Tuning a nanobody against an ARF GAP from Giardia intestinalis

Target sequence, which may be one domain of the protein: MESDPLRNRLLAAQKATGTTCFDCGAKNPTWASIKLGIFLCMSCAGRHRSYGTHISFVRSLTLDKWTEDQVQLVEVGGNDSLLQYLQQEGISRPLQYQQTDLSSYRELLQERAAASYRNADPQKQSSSASSGSKAQPQAVVNTMVEDSPYRRTLGKIVRLE

Starting nanobody (VHH): EVQLVESGGGLVQAGDSLRLSCTASGRIPSDSLLAWFRQAPGKEREFVSVIDPKYDMIDYADSVRGRFSISADSAKNTVYLQMNSLKPEDTAVYYCAVVRPGNVDLADLDILVDHWGQGTQVTVSS

Modelled complex:
Amino acid sequence: MESDPLRNRLLAAQKATGTTCFDCGAKNPTWASIKLGIFLCMSCAGRHRSYGTHISFVRSLTLDKWTEDQVQLVEVGGNDSLLQYLQQEGISRPLQYQQTDLSSYRELLQERAAASYRNADPQKQSSSASSGSKAQPQAVVNTMVEDSPYRRTLGKIVRLE
Amino acid sequence: EVQLVESGGGLVQAGDSLRLSCTASGRIPSDSLLAWFRQAPGKEREFVSVIDPKYDMIDYADSVRGRFSISADSAKNTVYLQMNSLKPEDTAVYYCAVVRPGNVDLADLDILVDHWGQGTQVTVSS
Repeated sequence: MESDPLRNRLLAAQKATGTTCFDCGAKNPTWASIKLGIFLCMSCAGRHRSYGTHISFVRSLTLDKWTEDQVQLVEVGGNDSLLQYLQQEGISRPLQYQQTDLSSYRELLQERAAASYRNADPQKQSSSASSGSKAQPQAVVNTMVEDSPYRRTLGKIVRLE
Repeated sequence: EVQLVESGGGLVQAGDSLRLSCTASGRIPSDSLLAWFRQAPGKEREFVSVIDPKYDMIDYADSVRGRFSISADSAKNTVYLQMNSLKPEDTAVYYCAVVRPGNVDLADLDILVDHWGQGTQVTVSS
């Protein structure tokens, strides 16, 4: 068996949180949008390439090389994470990627990844907890929402179409 | 009106290489995918490889990844399958296909095929 720890983690993340394409529901997606932490079928990943890398940066789970940082983003993200974020913000699907400001969500994933790295050193962990809470830092989310004037101007994203 | 003609099949020994070509007559929609499938005797036709020439995206069945390579030449309306390190298990009729974009697992990609080629036989002896 070929031992590739990053690929094994990617496949585990896909099986845990990306069993279907985020956009269209096709089973067993083999692509991901790294910056959004979601899993996509090949056809939807192709469409994402037309949006530009600032919106969506897609890579193959099986053919491309991935870095530790990229793997961490999909691990702390996942399809359900973006779905929950869209529901909390009142953004409807199908998601209009070019017309929806997701910069706050991308920053949220970056903060989750950074927090996971800081907690990986047992020497540095205070005994804060057996409690295992995974609540998002609310201040980070609020800062990102305020940095997204398109959303504040419209009041609700659901009317983006 | 679109016709697909495969070529390059034949009888080879295990470990050999073959290159299949498939040329389309007529116009293929610009959002189409190009794919290779194969059917071994007594088995269902199965996905081998797919290319999206518009976005230069490629995928493979697990059984051929690392040994087979798909490519396309849009100027010639041609898709290729380079098959290296051939095994007796690769013995099959190989079909070229034009595939519309859609929402399926790669294993079920045949549901989206608009046009099939007639097939070319590849036989790999041990």

Numbering runs sequentially along each chain and follows no antibody scheme. All structures and contacts here are computed, and when a variant scores above or below another, that compares predicted interfaces, not binding measured in a lab.

The site centers on a helical stretch of the target that presents Met42, Ser43, Ala45, Gly46, Arg47, Arg49 and Ser50. Around it lie the strand residue Trp31 and the loop residues Cys24, Ala26, Lys27, Asn28, Thr30, Cys41, Thr62 and Leu63. The starting nanobody covers the helix with CDR2, reaches the loop from Cys24 to Asn28 with CDR3, and sets framework residues against Thr62 and Leu63. Every change below is in the nanobody and is made on the current lead, which at first is the starting design.

1. Asp105→Ser. In CDR3, Asp105 lies against the target's Lys27 and Asn28 and hydrogen bonds to Asn28. The variant scores below the starting design and is dropped. Serine keeps the Lys27 contact but loses Asn28. It is probably too short to make the hydrogen bond from this position.

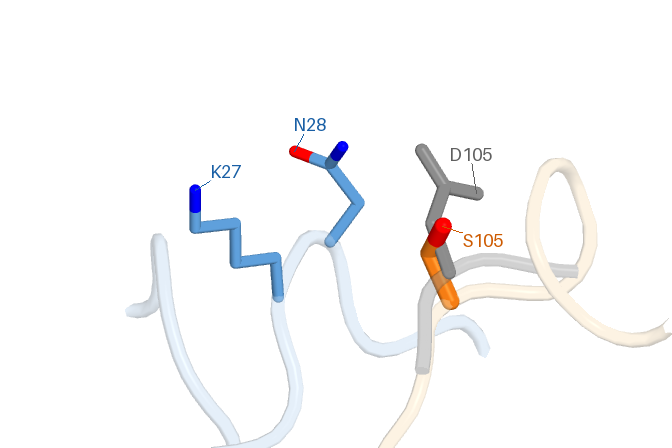
Asp105→Ser by target Lys27 and Asn28, with the old binder laid onto the new pose; in close-ups the old side chain is gray, the new one orange and target residues blue. The close-ups each come from a single predicted structure, whose polar contacts are dashed; the text follows the consensus of the predictions, so the two can differ.

2. Asn103→Ser. This CDR3 asparagine rests against the target's Cys24. The result scores above the starting design and becomes the current lead. Serine touches the same cysteine, so the contacts offer no clear explanation. A smaller polar side chain may simply sit more easily against this loop.

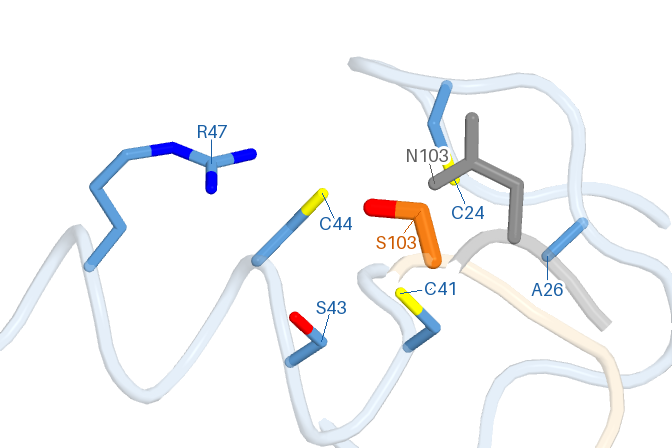
Asn103→Ser with target Cys24, Ala26, Cys41, Ser43, Cys44 and Arg47.

3. Asp56→Tyr + Ile58→Val. Both are in CDR2, where Asp56 makes a backbone hydrogen bond to target Arg49 and Ile58 leans on target Leu63. Together they score below the current lead. The pose moves, leaving Tyr56 only brushing the target's Arg49, Gly155 and Ile157, and Val58 in faint contact with its Trp31, Met42 and Leu63. Nanobody Asp59 also loses a hydrogen bond to Trp31. The lost polar contacts are a plausible cause, but this variant cannot separate the two changes.

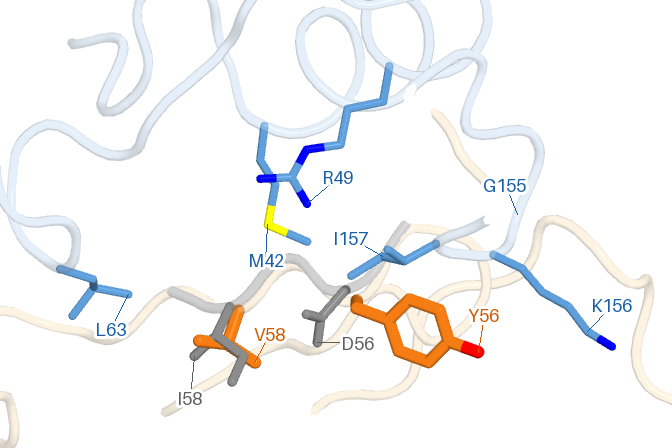
Asp56→Tyr + Ile58→Val with target Met42, Arg49, Leu63, Gly155, Lys156 and Ile157.

4. Asp52→Arg + Leu106→Thr. Asp52 in CDR2 grazes the target's Met42, and Leu106 in CDR3 grazes its Thr30. This pair scores far below the current lead, and the prediction cannot place the nanobody reliably. Such light contacts do not account for that. Reversing a charge near the target's arginine-bearing helix could be responsible, as could removing a hydrophobic side chain that supports CDR3.

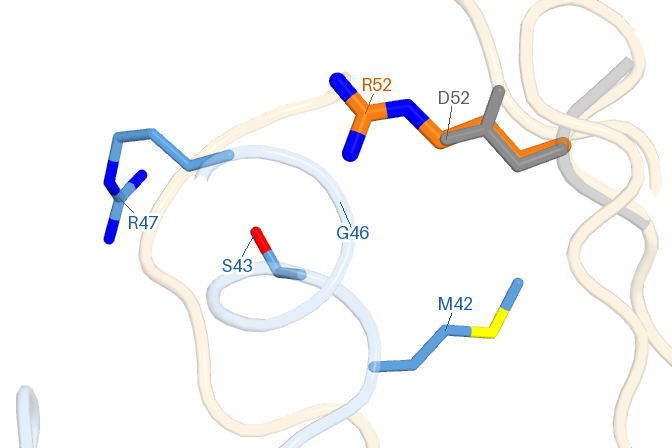
Asp52→Arg near target Met42, Ser43, Gly46 and Arg47, with the variant laid onto the earlier design's pose.

5. Asp56→Gly + Met57→Leu + Ser103→Asp. Asp56 has its backbone bond to target Arg49, and Ser103 sits on target Cys24. Met57 in CDR2 spans the target's Trp31, Met42, Ala45, Gly46 and Arg49. The score falls far below the current lead, with no trustworthy binding pose. Branched leucine may not follow a surface that suits flexible methionine, though glycine could also loosen CDR2 and aspartate puts a charge in a close contact. Any of the three may be at fault.

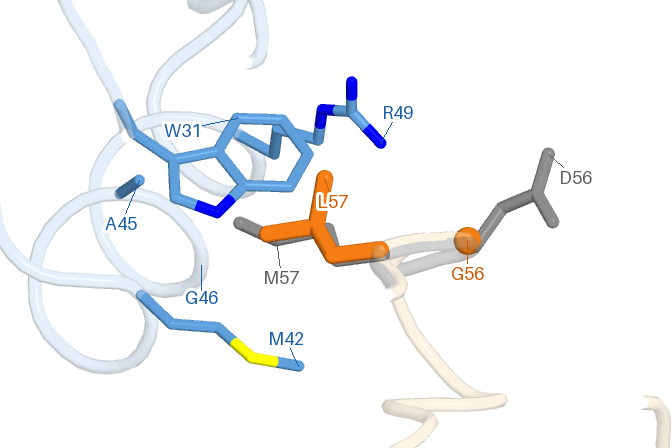
Met57→Leu + Asp56→Gly by target Trp31, Met42, Ala45, Gly46 and Arg49, with the variant laid onto the earlier design's pose.

6. Val99→Ala + Asp105→Gln. Both belong to CDR3. Val99 has no consistent target contact, while Asp105 touches target Lys27 and hydrogen bonds to Asn28. This variant scores above the current lead and replaces it. The pose adjusts, Ala99 stays out of the interface, and Gln105 keeps both of aspartate's interactions, so a negative charge is not required there. Glutamine's longer reach may suit the bond, or alanine may let the loop settle differently. The credit belongs to the pair.

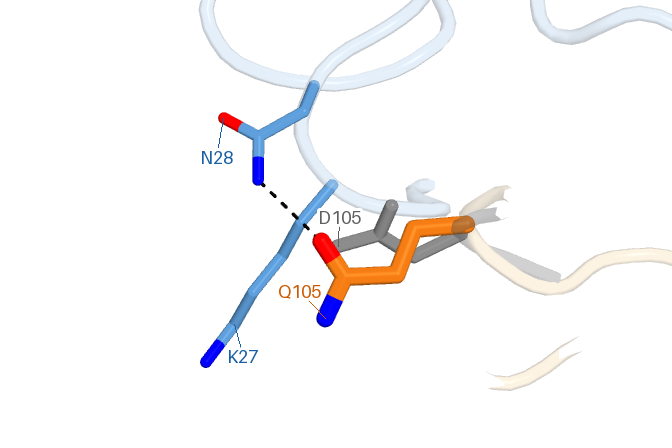
Asp105→Gln by target Lys27 and Asn28, with the old binder laid onto the new pose.

7. Asp52→Arg + Tyr55→Phe + Ile58→Lys. In CDR2, Asp52 lightly touches target Met42 and Ile58 rests on target Leu63. Tyr55 covers the target's Gly46, Arg49 and Ser50, with a backbone hydrogen bond to Arg49. The combination scores far below the current lead. In a shifted pose, Arg52 bonds to the backbone of target Ser43, and Lys58 only skims Trp31, Met42 and Leu63. Phe55 retains all of tyrosine's contacts, which makes the two new positive charges the likelier problem.

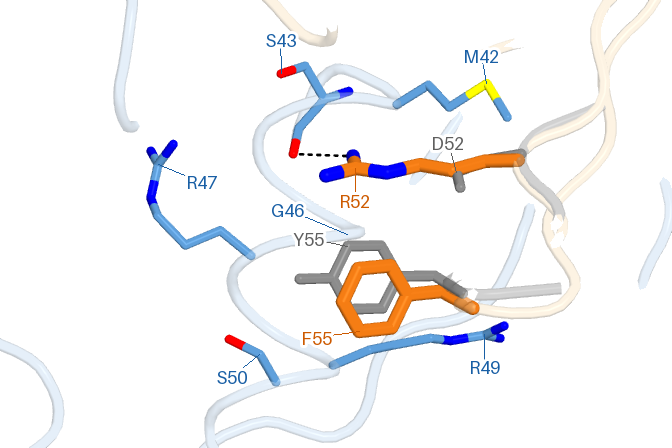
Tyr55→Phe + Asp52→Arg with target Met42, Ser43, Gly46, Arg47, Arg49 and Ser50.

8. Ile58→Lys. Here the isoleucine against target Leu63 is the only residue changed. It scores far below the current lead, so this change alone is enough for a large loss. Lysine makes only glancing contact with the target's Trp31, Met42 and Leu63, the pose moves, and neighboring Met57 comes away from target Arg49. A charged side chain probably fits poorly beside this hydrophobic patch, and the disturbance seems to spread along CDR2.

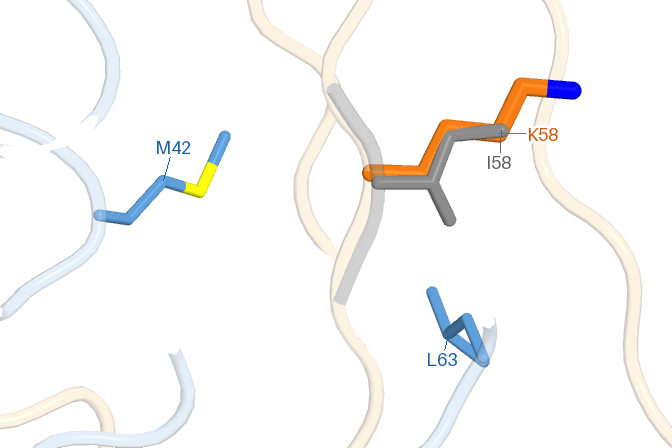
Ile58→Lys with target Met42 and Leu63.

9. Asp52→Arg + Ile58→Lys. The residues replaced are again the aspartate at the edge of target Met42 and the isoleucine on target Leu63. The outcome is a score far below the current lead. Arg52 bonds to the target's Ser43 backbone, but the pose shifts, Lys58 hardly engages Trp31, Met42 or Leu63, and nanobody Asp59 loses its bond to Trp31. The added hydrogen bond evidently does not make up for the lysine.

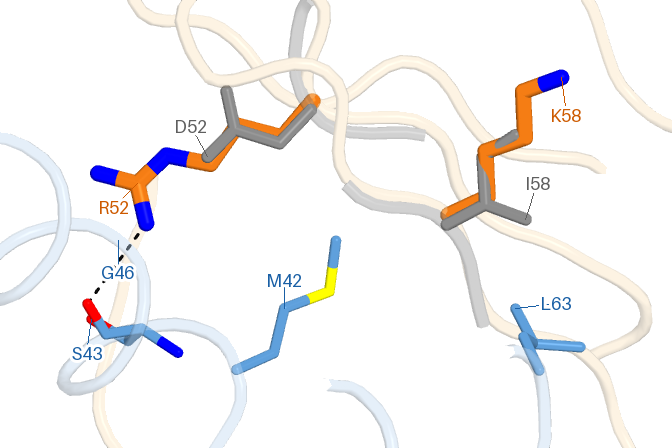
Ile58→Lys + Asp52→Arg with target Met42, Ser43, Gly46 and Leu63.

10. Leu106→Ser. This CDR3 leucine has only a marginal contact with target Thr30. The variant scores far below the current lead, and no reliable pose emerges. Its contact with the target is too light to explain this. Leucine may instead help hold CDR3 in shape, which would also fit the result with threonine in variant 4.

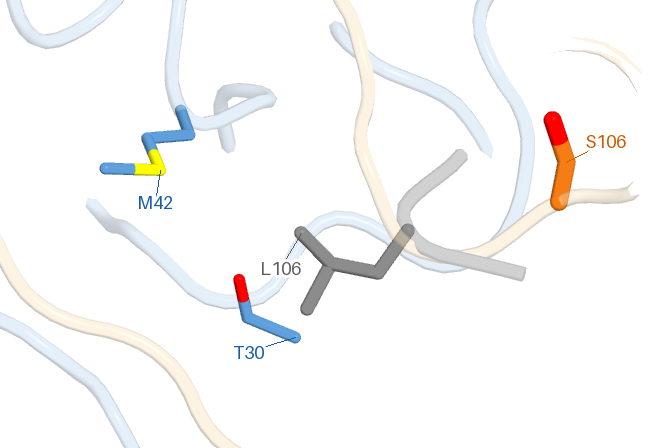
Leu106→Ser near target Thr30 and Met42, with the variant laid onto the earlier design's pose.

11. Asp31→His + Ile58→Pro + Asp59→Trp. The nanobody's Asp31, in CDR1, has no steady partner. Ile58 contacts target Leu63, and Asp59 in CDR2 hydrogen bonds to the target's Thr30 and Trp31. These changes score far below the current lead and leave the docking uncertain. Tryptophan cannot reproduce aspartate's hydrogen bond acceptors, and proline may distort the backbone beside it. Both are plausible causes, and neither is isolated.

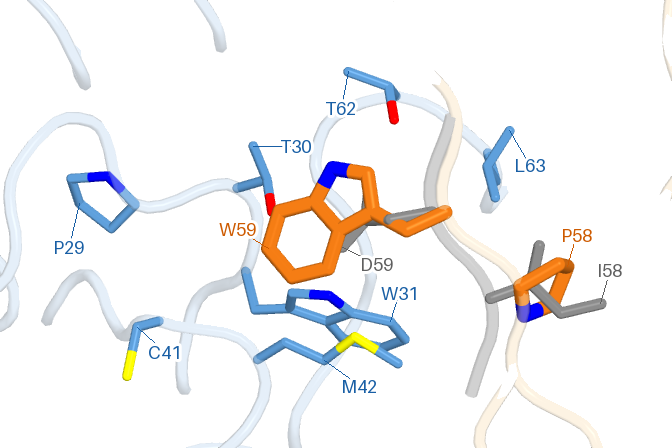
Asp59→Trp + Ile58→Pro by target Pro29, Thr30, Trp31, Cys41, Met42, Thr62 and Leu63, with the variant laid onto the earlier design's pose.

12. Asp52→Asn + Asp59→Gly + Asp114→Tyr. Asp52 grazes target Met42, Asp59 bonds to target Thr30 and Trp31, and Asp114 in CDR3 makes no lasting target contact. This one scores far below the current lead, without a dependable pose. Glycine has no side chain to supply those bonds. That points to Asp59 as important, although both variants that replace it carry other changes.

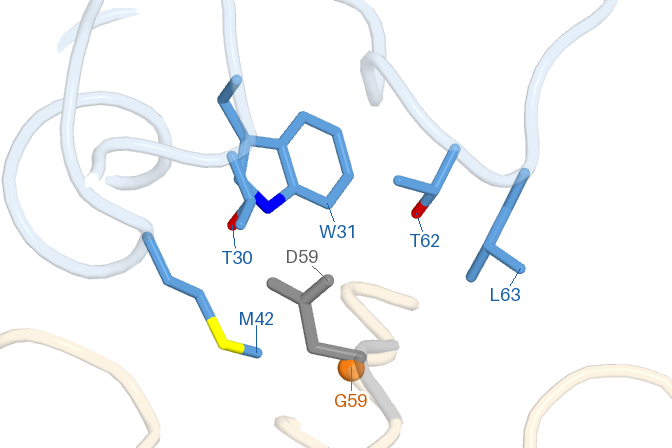
Asp59→Gly by target Thr30, Trp31, Met42, Thr62 and Leu63, with the variant laid onto the earlier design's pose.

13. Leu33→Met + Asp52→Arg. Leu33 in CDR1 has no regular contact with the target, and Asp52 just reaches target Met42. The pair scores below the current lead. The pose shifts, with Met33 now lying against the target's Met42 and Ser43 and Arg52 bonding to the Ser43 backbone. The new contacts do not explain the drop. Arginine may be unwelcome near the target's positively charged helix, but it is never tested alone.

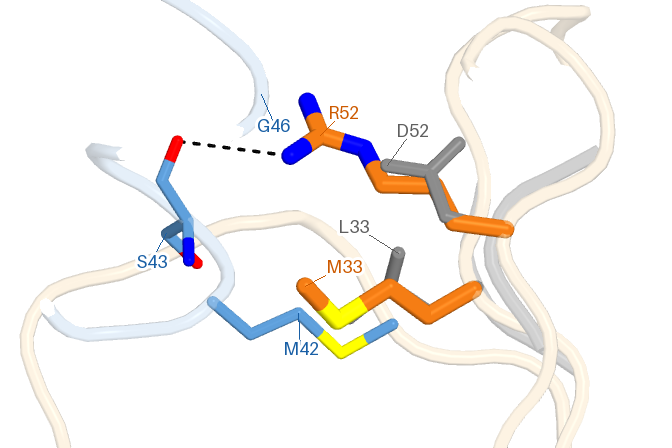
Asp52→Arg + Leu33→Met with target Met42, Ser43 and Gly46.

14. Tyr55→Trp + Arg100→Trp + Ser103→Trp. Tyr55 lies over target Gly46, Arg49 and Ser50 and bonds to Arg49 through its backbone. In CDR3, Arg100 brushes target Arg159 and Ser103 meets target Cys24. The three tryptophans score far below the current lead, and the nanobody finds no convincing placement. Crowding at 103 would fit serine's advantage over asparagine, but the other two rings could contribute as well.

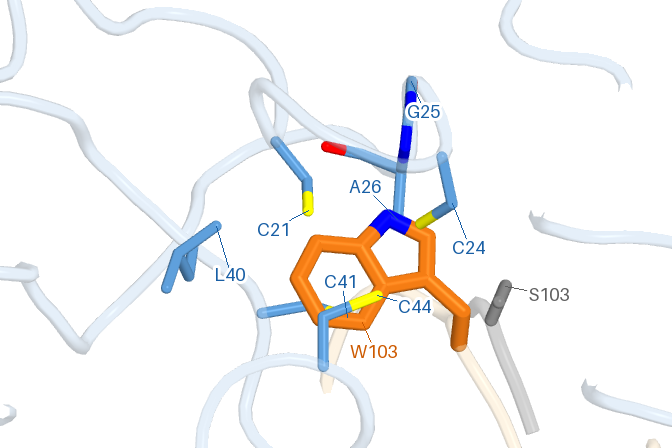
Ser103→Trp by target Cys21, Cys24, Gly25, Ala26, Leu40, Cys41 and Cys44, with the variant laid onto the earlier design's pose.

15. Leu33→Met + Ile58→Val + Val104→Ala. Leu33 has no steady target contact, Ile58 rests on target Leu63, and Val104 in CDR3 skims target Ala26. The variant scores above the current lead and takes its place. In the shifted pose all three make only light contacts with the target: Met33 with Ser43, Val58 with Trp31, Met42 and Leu63, and Ala104 with Ala26 and Cys41. Smaller side chains may let the loops seat better, though the contacts do not show why. Met33 and Val58 each appeared in a lower-scoring variant, so their company seems to matter, and Ala104 is not tested alone.

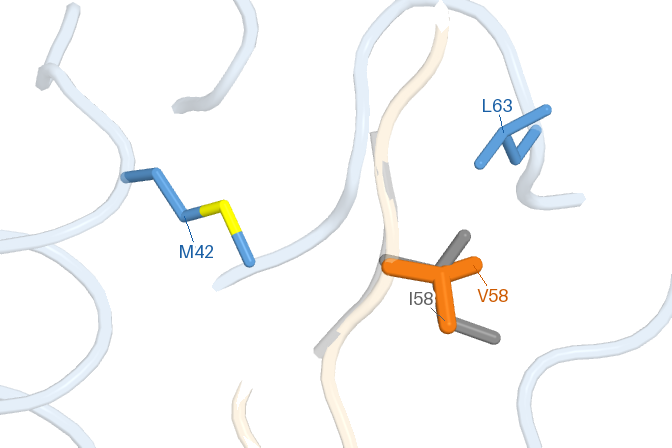
Ile58→Val by target Met42 and Leu63, with the old binder laid onto the new pose.

16. Gln105→Tyr. Gln105 lies against target Lys27 and hydrogen bonds to Asn28. With tyrosine, the design scores far below the current lead. The ring touches both target residues but makes no hydrogen bond, the pose moves, and nanobody Tyr55 loses its packing against target Arg49. As with serine, the missing Asn28 bond is a likely cause, and here the ring's bulk may also displace the nanobody.

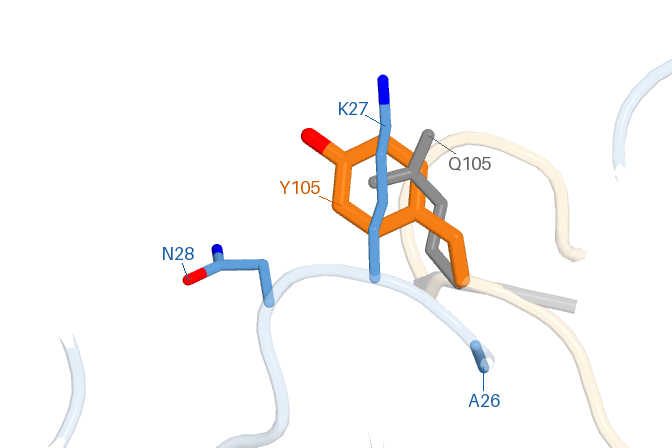
Gln105→Tyr by target Ala26, Lys27 and Asn28, with the old binder laid onto the new pose.

The best design overall is variant 15, which carries Leu33→Met + Ile58→Val + Val99→Ala + Asn103→Ser + Val104→Ala + Asp105→Gln. It scores far above the start, and its interface is predicted with confidence.

Final nanobody: EVQLVESGGGLVQAGDSLRLSCTASGRIPSDSMLAWFRQAPGKEREFVSVIDPKYDMVDYADSVRGRFSISADSAKNTVYLQMNSLKPEDTAVYYCAVARPGSAQLADLDILVDHWGQGTQVTVSS

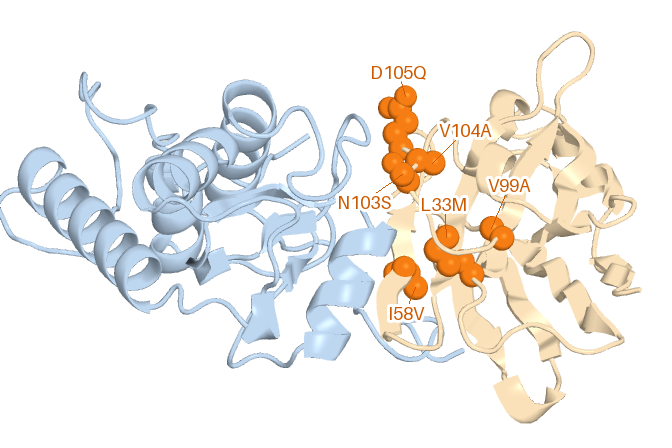
The whole final complex, with the target pale blue, the binder pale orange and side chains that differ from the start as orange spheres.

For this target, the predictions favor keeping the CDR2 core. Met57 spreads a flexible hydrophobic side chain over the target's Trp31, Met42, Ala45, Gly46 and Arg49, and Val50 adds to the cover on Met42. Tyr55 lays an aromatic ring on the helix, Tyr55 and Asp56 make backbone bonds to target Arg49, and Asp59 bonds to target Thr30 and Trp31. From the framework, Tyr60 and Arg65 meet target Leu63, with Arg65 also bonding to Thr62. These roles rest mainly on modelled contacts, since none of these residues is changed alone.

In CDR3, the predictions favor a small residue such as serine at 103 against target Cys24, next to Gly102 and its backbone bond to target Ser43. Position 105 does best with a polar side chain that can hydrogen bond to target Asn28, as glutamine and aspartate do. Leucine should stay at 106 despite its light contact, and 58 suits an aliphatic residue, isoleucine or, in the right company, valine.

The clearest changes to avoid are lysine at 58, serine or tyrosine at 105, and serine at 106. Arginine at 52, replacing Asp59 and adding several tryptophans are also disfavored, though only on the evidence of combined changes.